Design review: a minibinder for a putative acyl-CoA thioester hydrolase

The target was a putative acyl-CoA thioester hydrolase from Bacillota, possibly a single domain of the full protein, and the binder was an 85-residue miniprotein.

Target sequence: MRSKKGEEDMRREKRVSDSSVETMHAVRPVHLNGAGRLFGGQLMEWLDEVAGLVGRRHAEHNITTASVDNLRFIHGVYLDEVVVVIGKATYVGKTSMEVRVDTYVESKDGMRRPINRAYFTMVALDEKDKPTEIPGLLIETEEEKWEWDAAKKRREMRIKRRKEGF

Starting binder: NRLDDEGYRLVYFREEERGGRTFYLRLYRNDDGRYVIIPYRSGGDFILYIDIDFTADSDFPVDDDFFIDFANYQFDRFILLVLSR

This is the structural model for those sequences.
């Protein structure tokens, strides 16, 4: 316990809610492909922007995307629909963190249909492009604990895939 | 090269010179539909690992153009990150 007190007690922690982000985007003609659907690339950019904002708020450093897991485009999105993108931190390591990004389509009556849930791994960098330490994540609820445990499993699987395929 | 040995094929390559530095972008795809985006400069690499499980109706195929756009977006962000320090 002796060595852990000096370093662990000095590490600042931040709440999940301190970094959460919600954005909304109306789909306009410039966003559509030739089939009248939202470009998947545009949607990915909106997701990455939310993940980056969460990461920047938490880490208080420059942040970069290191991986995206479980990305799915199940349903098309069309002109005048509203895309809602919500990000929140699920796990924080020493220099990296995971952001869960939920995507919905909101209809005119305000009802939201989920269309995607992806997990972005973000790495904080200092001014020399070296990984740098970030604040810890304060886990306050059982739901947050479950998210933390699930994120650790995803991290283990990412590490395994990299050794086997890359 | 190592990615070729593991079934990855180069899909897209871009070179950009800014602020007196040269930046490279490589986008790879394997037979399982996984993509790897590698933006880097001389002396450093960052590996973005995208694992896509894509389900769509018949009018929504996954193709390389989809991920080329995302790779270019990530590349532009990488360049700005390096130049802002």
């Amino acid at each position: 316990m002796r060595s852990k007190k000096g370093e662990e007690d000095m590490r600042r922690e931040k709440r999940v809610s301190d970094s959460s982000v919600e954005t909304m985007h109306a789909v306009r003609p410039v966003h559509l492909n030739g089939a009248g659907r939202l470009f998947g690339g545009q949607l990915m950019e909106w997701l990455d922007e939310v993940a980056g904002l969460v990461g920047r708020r938490h880490a208080e450093h420059n942040i970069t995307t290191a991986s995206v897991d479980n990305l799915r485009f199940i349903h098309g999105v069309y002109l005048d629909e509203v895309v809602v993108v919500i990000g929140k931190a699920t796990y924080v390591g020493k220099t990296s963190m995971e952001v869960r990004v939920d995507t919905y389509v909101e209809s005119k009556d305000g009802m939201r249909r989920p269309i995607n849930r992806a997990y972005f791994t973000m790495v904080a960098l200092d001014e020399k492009d070296k990984p740098t330490e970030i604040p810890g994540l304060l886990i306050e609820t059982e739901e947050e604990k479950w998210e933390w445990d699930a994120a650790k499993k995803r991290r283990e699987m990412r590490i395994k895939r990299r050794k086997e395929g890359f | 090269n190592r990615l070729d040995d593991e079934g990855y094929r180069l899909v897209y390559f871009r070179e950009e010179e800014r602020g007196g530095r040269t930046f490279y972008l490589r986008l790879y795809r394997n037979d399982d539909g996984r993509y790897v985006i590698i933006p880097y400069r001389s002396g450093g690499d960052f590996i973005l690992y995208i694992d896509i499980d894509f389900t769509a109706d018949s009018d929504f195929p996954v193709d390389d153009d989809f991920f080329i756009d995302f790779a270019n977006y990530q590349f532009d962000r990488f360049i700005l990150l390096v130049l802002s320090r």

The site combined a target strand and the loop after it (T64 to V77), a helix bearing G40, M44, E45 and D48, the loop around D129, and the C-terminal stretch from R161 to F166. At the start, the binder's fourth strand paired with the target's backbone, and its second helix lay against the target helix. All structures and binding changes described here were predicted by computation, not observed in experiments.

1. The first candidate carried E6A+D32E+D69A. Binder E6 had rested on target G165, D32 had no steady contact, and binder D69 only grazed target E45. With these changes, the complex was predicted to form more readily, and this became the best design so far. A6 still lay on target G165 and E32 stayed clear, while A69 settled against target F39. Binder D57 and D59 also gained backbone hydrogen bonds to target F73 and R37, respectively. Removing an acid near target E45 may have relieved repulsion, but none of the changes was tested alone.

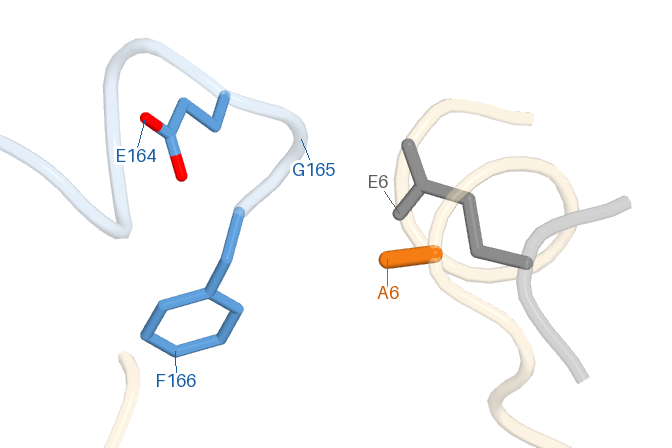
E6A beside target E164, G165 and F166, with the old side chain in gray, the new one in orange and target residues in blue. In every panel, a dashed line is a polar contact in that particular model; only those that persist from model to model count as bonds in the text.

2. Y49F+F54P+T55S altered the binder's fourth strand and flanking loops. Y49 had touched target F166, F54 had lain against target L71 and F73, and T55 had made backbone hydrogen bonds to that same pair. The changes made the binder no better or worse in predicted binding and were not kept. F49 reached target R162 as well as F166, but P54 hardly met target L71, and S55 lost the bond to target F73. Gains and losses may have cancelled, or these contacts may have mattered little.

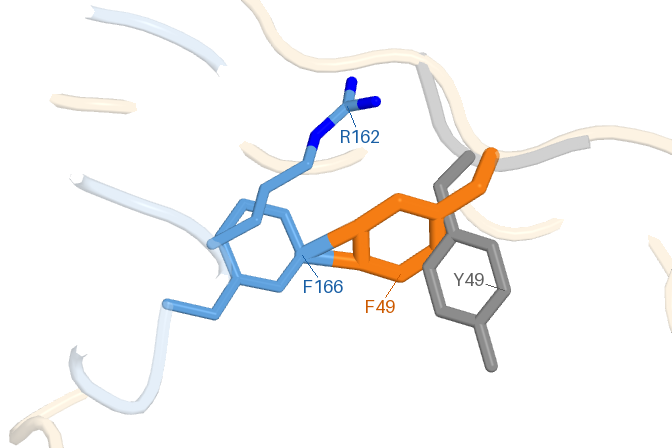
Y49F with target R162 and F166.

3. R34K shortened a basic side chain on the binder's third strand, which had pressed against the likewise positive target R161. Set against the best design so far, the variant was indistinguishable in computed binding and was not adopted. K34 had no steady contact with the target. Any relief of repulsion may have been offset by the lost packing.

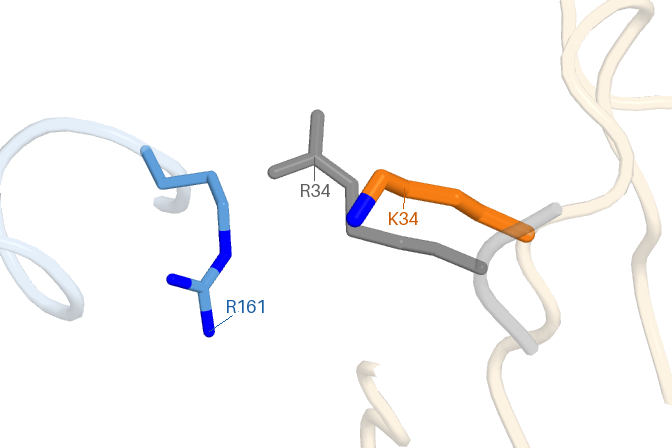
R34K near target R161.

4. D57G removed a binder loop side chain that had touched target I74, at a residue whose backbone bonded to target F73. The complex was expected to form about as readily as before, so D57 stayed. Glycine lost the I74 contact but kept the backbone bond, which needs no side chain. The aspartate itself seemed to contribute little.

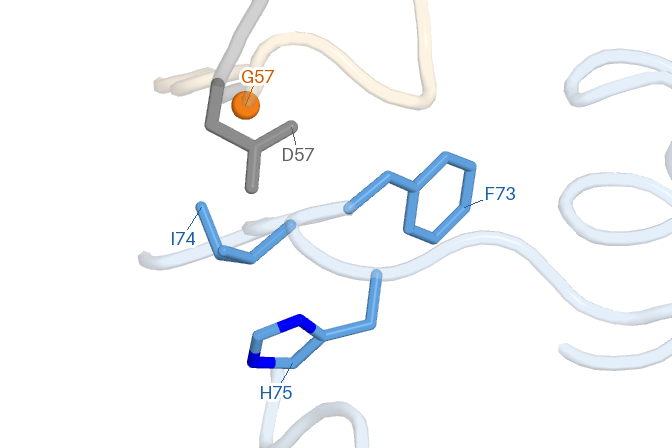
D57G alongside target F73, I74 and H75.

5. R85H changed the binder's last residue, which had formed a salt bridge with target D129 and hydrogen bonds to the backbone of target D126 and E127. The change made no clear difference to predicted binding and was left out. H85 hydrogen-bonded to target N62, D129 and the E127 backbone. One set of polar contacts apparently substituted for another at this chain end.

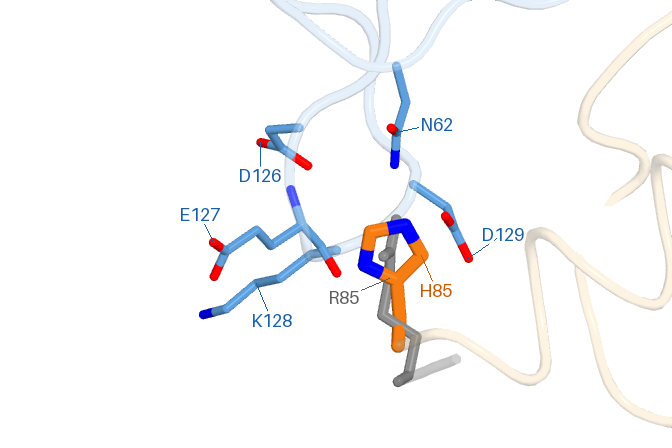
R85H with target N62, D126, E127, K128 and D129.

6. Q74R+L81Y changed the binder's second helix, where Q74 had hydrogen-bonded to target D48 and L81 had leaned on target N62 and D129. Compared with the best design so far, the variant had superior modelled binding, and both changes were carried forward. R74 formed a salt bridge with target D48, which binder R77 gave up, and added a hydrogen bond to target T64. Y81 hydrogen-bonded to target D129. A positive charge and a hydroxyl donor both suit acidic partners, so either change could have been responsible.

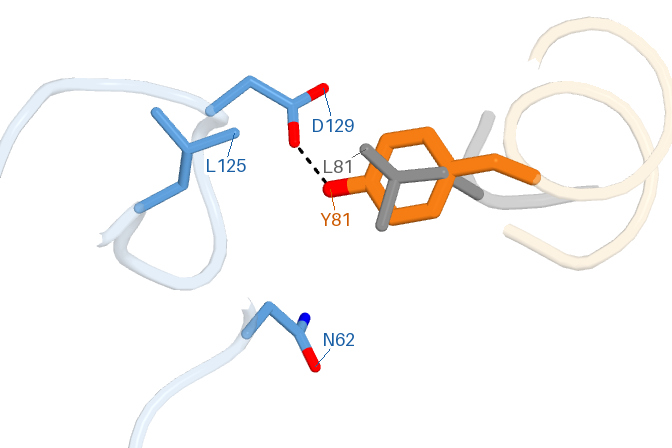
L81Y among target N62, L125 and D129.

7. F66D put an acid in place of an aromatic ring in the binder's second helix, where it had lain against target G40 and F73. The complex was predicted to form far more readily, and this candidate became the best design so far. D66 hydrogen-bonded to the backbone of target G40 and G41. These glycines begin a helix, where free backbone NH groups and a partial positive charge welcome a carboxylate, so the aspartate probably capped it. Binder F60 also gained contact with target G40 and L43, and binder F67 with target M44, suggesting that the smaller residue let nearby rings move in.

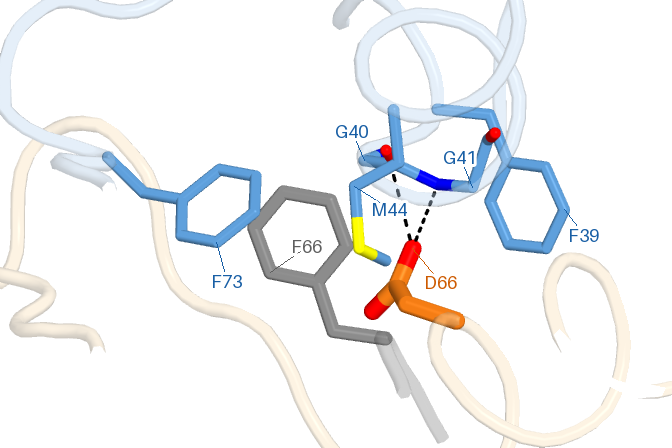
F66D with target F39, G40, G41, M44 and F73.

8. F60S replaced a binder loop ring that had nestled among target G40, L43 and F73 through G76. The change made the binder's predicted binding worse, and F60 was retained. Serine only brushed target F73 and I74. It was probably too small and polar to cover this largely nonpolar patch.

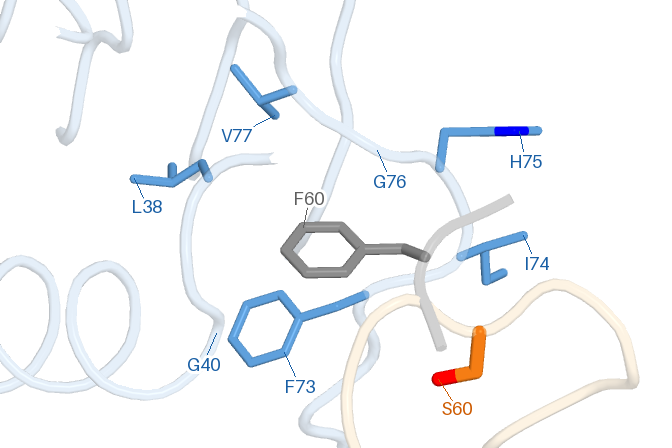
F60S with target L38, G40 and F73 through V77.

9. F46H+Y73N changed two aromatic binder residues. F46, in a loop, had touched target L125 and D129, while Y73, in the second helix, had lain across target E45 and D48 and hydrogen-bonded to D48. Against the best design so far, computed binding was far inferior, and the pair was dropped. H46 had no steady contact, and N73 touched only target E45. Binder R74 also stopped packing against target D48. Weaker engagement of D48 was a plausible cause, though the lost contacts at binder position 46 could have contributed.

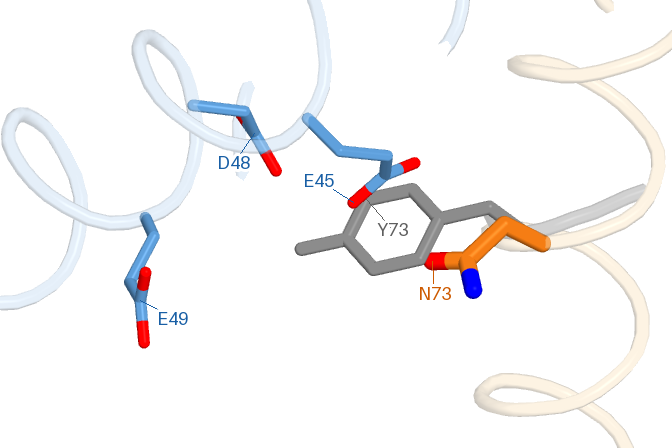
Y73N facing target E45, D48 and E49.

10. R34D+D51E+F60E placed acids at three binder positions. R34 had sat against target R161, D51 had formed a salt bridge with R161 while its backbone paired with target A66 and V68, and F60 had covered the patch around target L43 and F73. The complex was expected to form less readily, and none of the changes was kept. D34 made no steady contact, and E51 kept the strand pairing while shifting its salt bridge to target R162. E60 formed a salt bridge with target R37 and met target H75 and G76, but left G40, L43 and F73. Given the F60S result, losing the ring was the likeliest cause, and the new polar contacts did not appear to compensate.

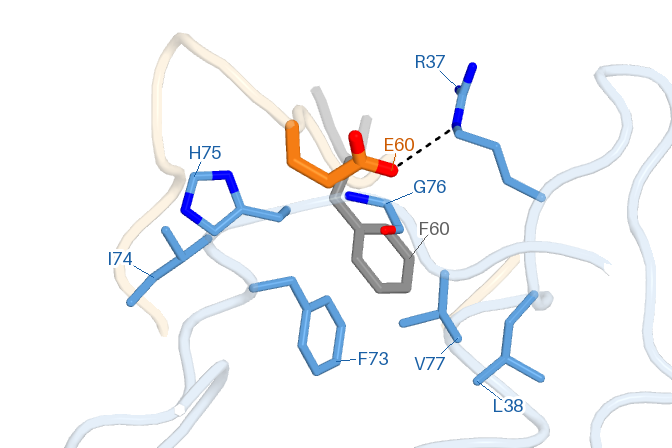
F60E with target R37, L38 and F73 through V77.

11. D53N+D65L+Y73H touched the binder's fourth strand and second helix. D53 had made backbone bonds to target V68, N70 and L71, D65 had no steady contact, and Y73 had engaged target E45 and D48. Together the changes made the modelled binding worse, so they were discarded. N53 lost the bond to target N70, L65 merely grazed target F39, and H73 touched target E45 alone. As in candidate 9, a shorter residue at binder position 73 failed to reach target D48, a suggestive pattern although that position was never changed by itself.

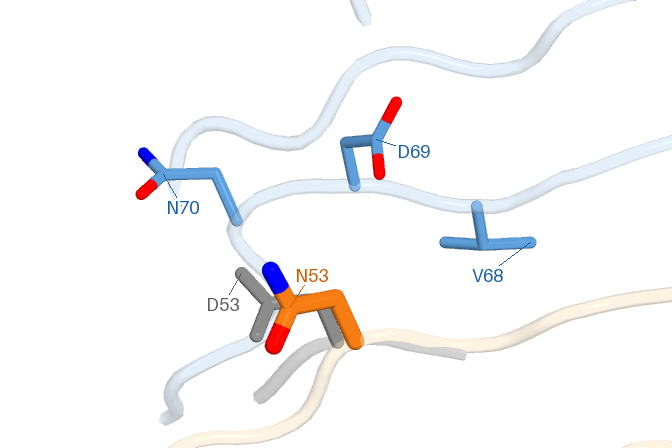
D53N along target V68, D69 and N70.

12. D51H+T55S changed two binder residues that paired with the target's backbone, D51 with target A66 and V68, and T55 with target L71 and F73. D51 also held the salt bridge to target R161. Set beside the best design so far, the variant was comparable in predicted binding and did not replace it. H51 kept the pairing and traded the salt bridge for a hydrogen bond to target R162 and contact with target F166. S55 again lost the bond to target F73. The salt bridge therefore looked replaceable.

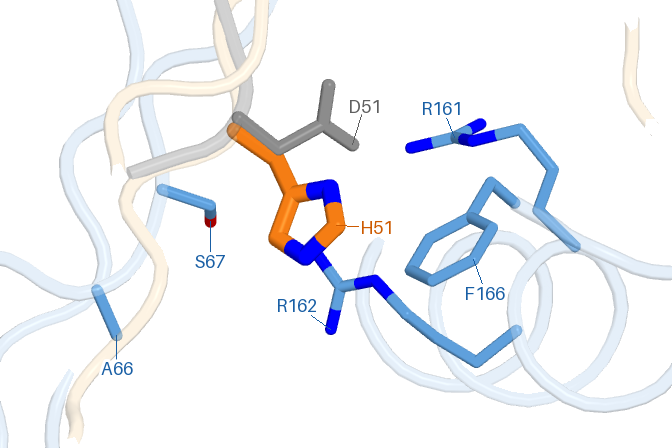
D51H with target A66, S67, R161, R162 and F166.

13. P61G changed a binder loop proline that had rested on target R37. The complex was predicted to form less readily, and the proline stayed. G61 scarcely reached target R37, and neighbouring binder F60 lost contact with target G40. Proline restricts the backbone while glycine frees it, so P61 probably helped position F60 as well as making its own contact.

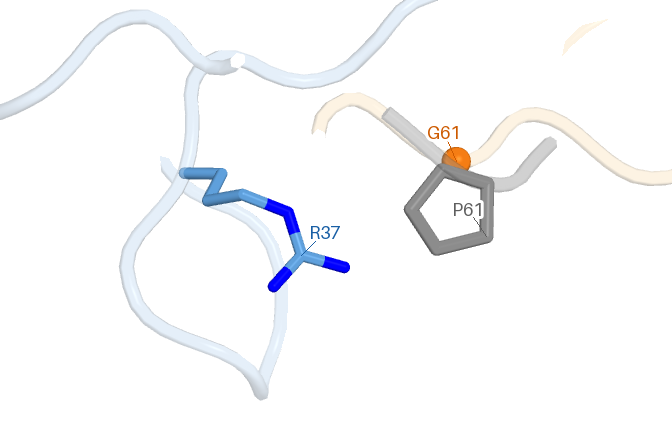
P61G next to target R37.

14. F46R+L48H+D51H altered the binder's fourth strand and the loop leading into it. F46 had touched target L125 and D129, L48 had touched target T64, and D51 had paired with the target strand and formed a salt bridge with target R161. The changes improved the binder's computed binding, making this the best design so far. R46 lay against target D129, H48 hydrogen-bonded to it, and H51 kept the backbone pairing without the salt bridge. Binder R85 lost its salt bridge to target D129. Since D51H had brought no gain in candidate 12, the more basic, polar loop beside D129 was the likelier source, though neither loop change was isolated.

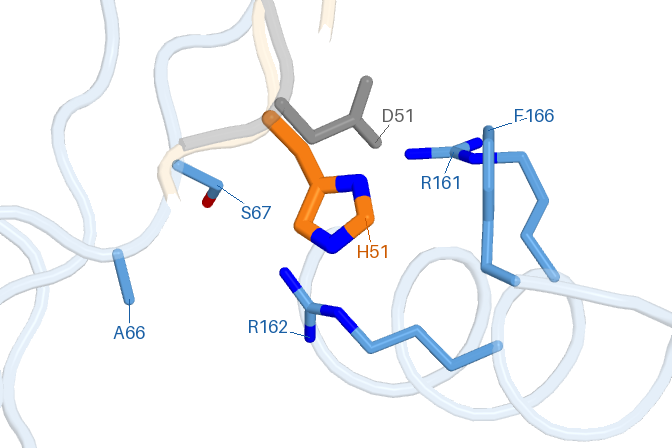
D51H, from the F46R+L48H+D51H candidate, with target A66, S67, R161, R162 and F166.

15. G19E+I52V+F60S combined changes at binder G19, a loop residue with no steady contact, I52, a strand residue touching target V68, and F60, which lay on target G40, L43, F73, H75 and G76. Relative to the best design so far, predicted binding was far inferior, and all three were rejected. E19 stayed clear of the target and V52 still met target V68, but S60 only skimmed target F73. Binder H48 and D59 also lost their hydrogen bonds to target D129 and G76, respectively. Losing the ring probably explained part of the drop, but the contacts did not establish why it was larger than for F60S alone.

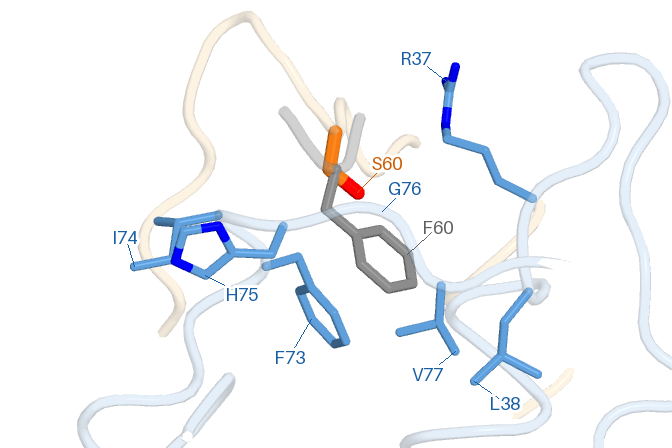
F60S with target R37, L38 and F73 through V77.

16. F54T put a small polar residue in the binder's fourth strand, where the ring had touched target L71. The complex was expected to form about as readily, and the change was not taken up. T54 still touched target L71 and added a hydrogen bond to its backbone. As in candidate 2, an aromatic residue seemed unnecessary here.

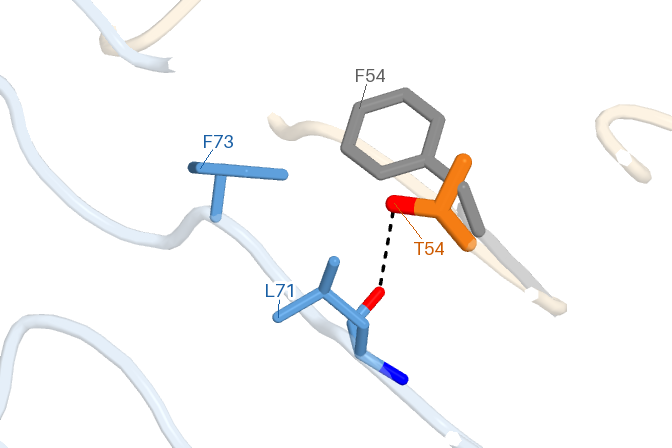
F54T beside target L71 and F73.

The best design overall was candidate 14, carrying E6A+D32E+F46R+L48H+D51H+F66D+D69A+Q74R+L81Y. Its predicted binding was far better than that of the starting binder, and its interface was modelled with confidence.

Final binder: NRLDDAGYRLVYFREEERGGRTFYLRLYRNDEGRYVIIPYRSGGDRIHYIHIDFTADSDFPVDDDDFIAFANYRFDRFILYVLSR

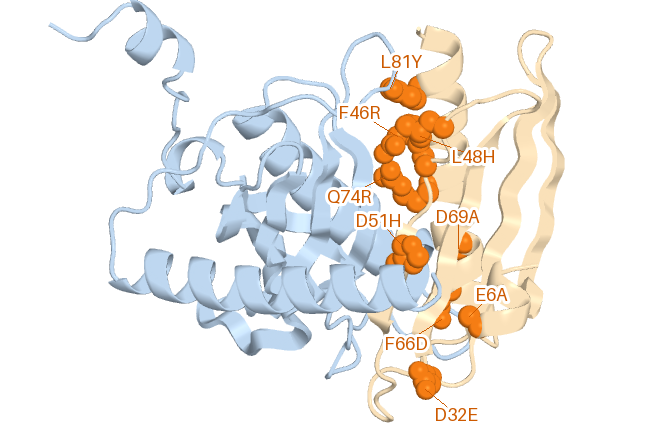
The final complex, with the target in pale blue, the binder in pale orange and side chains that differ from the start as orange spheres.

For this target, the predictions favored an aspartate at binder position 66 to meet the backbone of target G40 and G41, and a large nonpolar ring at 60 against target L43 and F73, supported by proline at 61. Single changes backed each of these. With less certainty, they favored tyrosine at binder 73 and arginine at 74 for target D48, a small uncharged residue at 69 beside target F39, and basic or hydrogen-bonding residues at 46, 48 and 81 around target D129. Backbone pairing from binder 51 to 55 with target A66, V68 and L71 persisted through several side-chain changes, and binder positions 34, 54, 57 and 85 tolerated substitution. The predictions argued against a small or acidic residue at binder 60, glycine at 61, a return to the bulky ring at 66, and probably any side chain at 73 too short to reach target D48.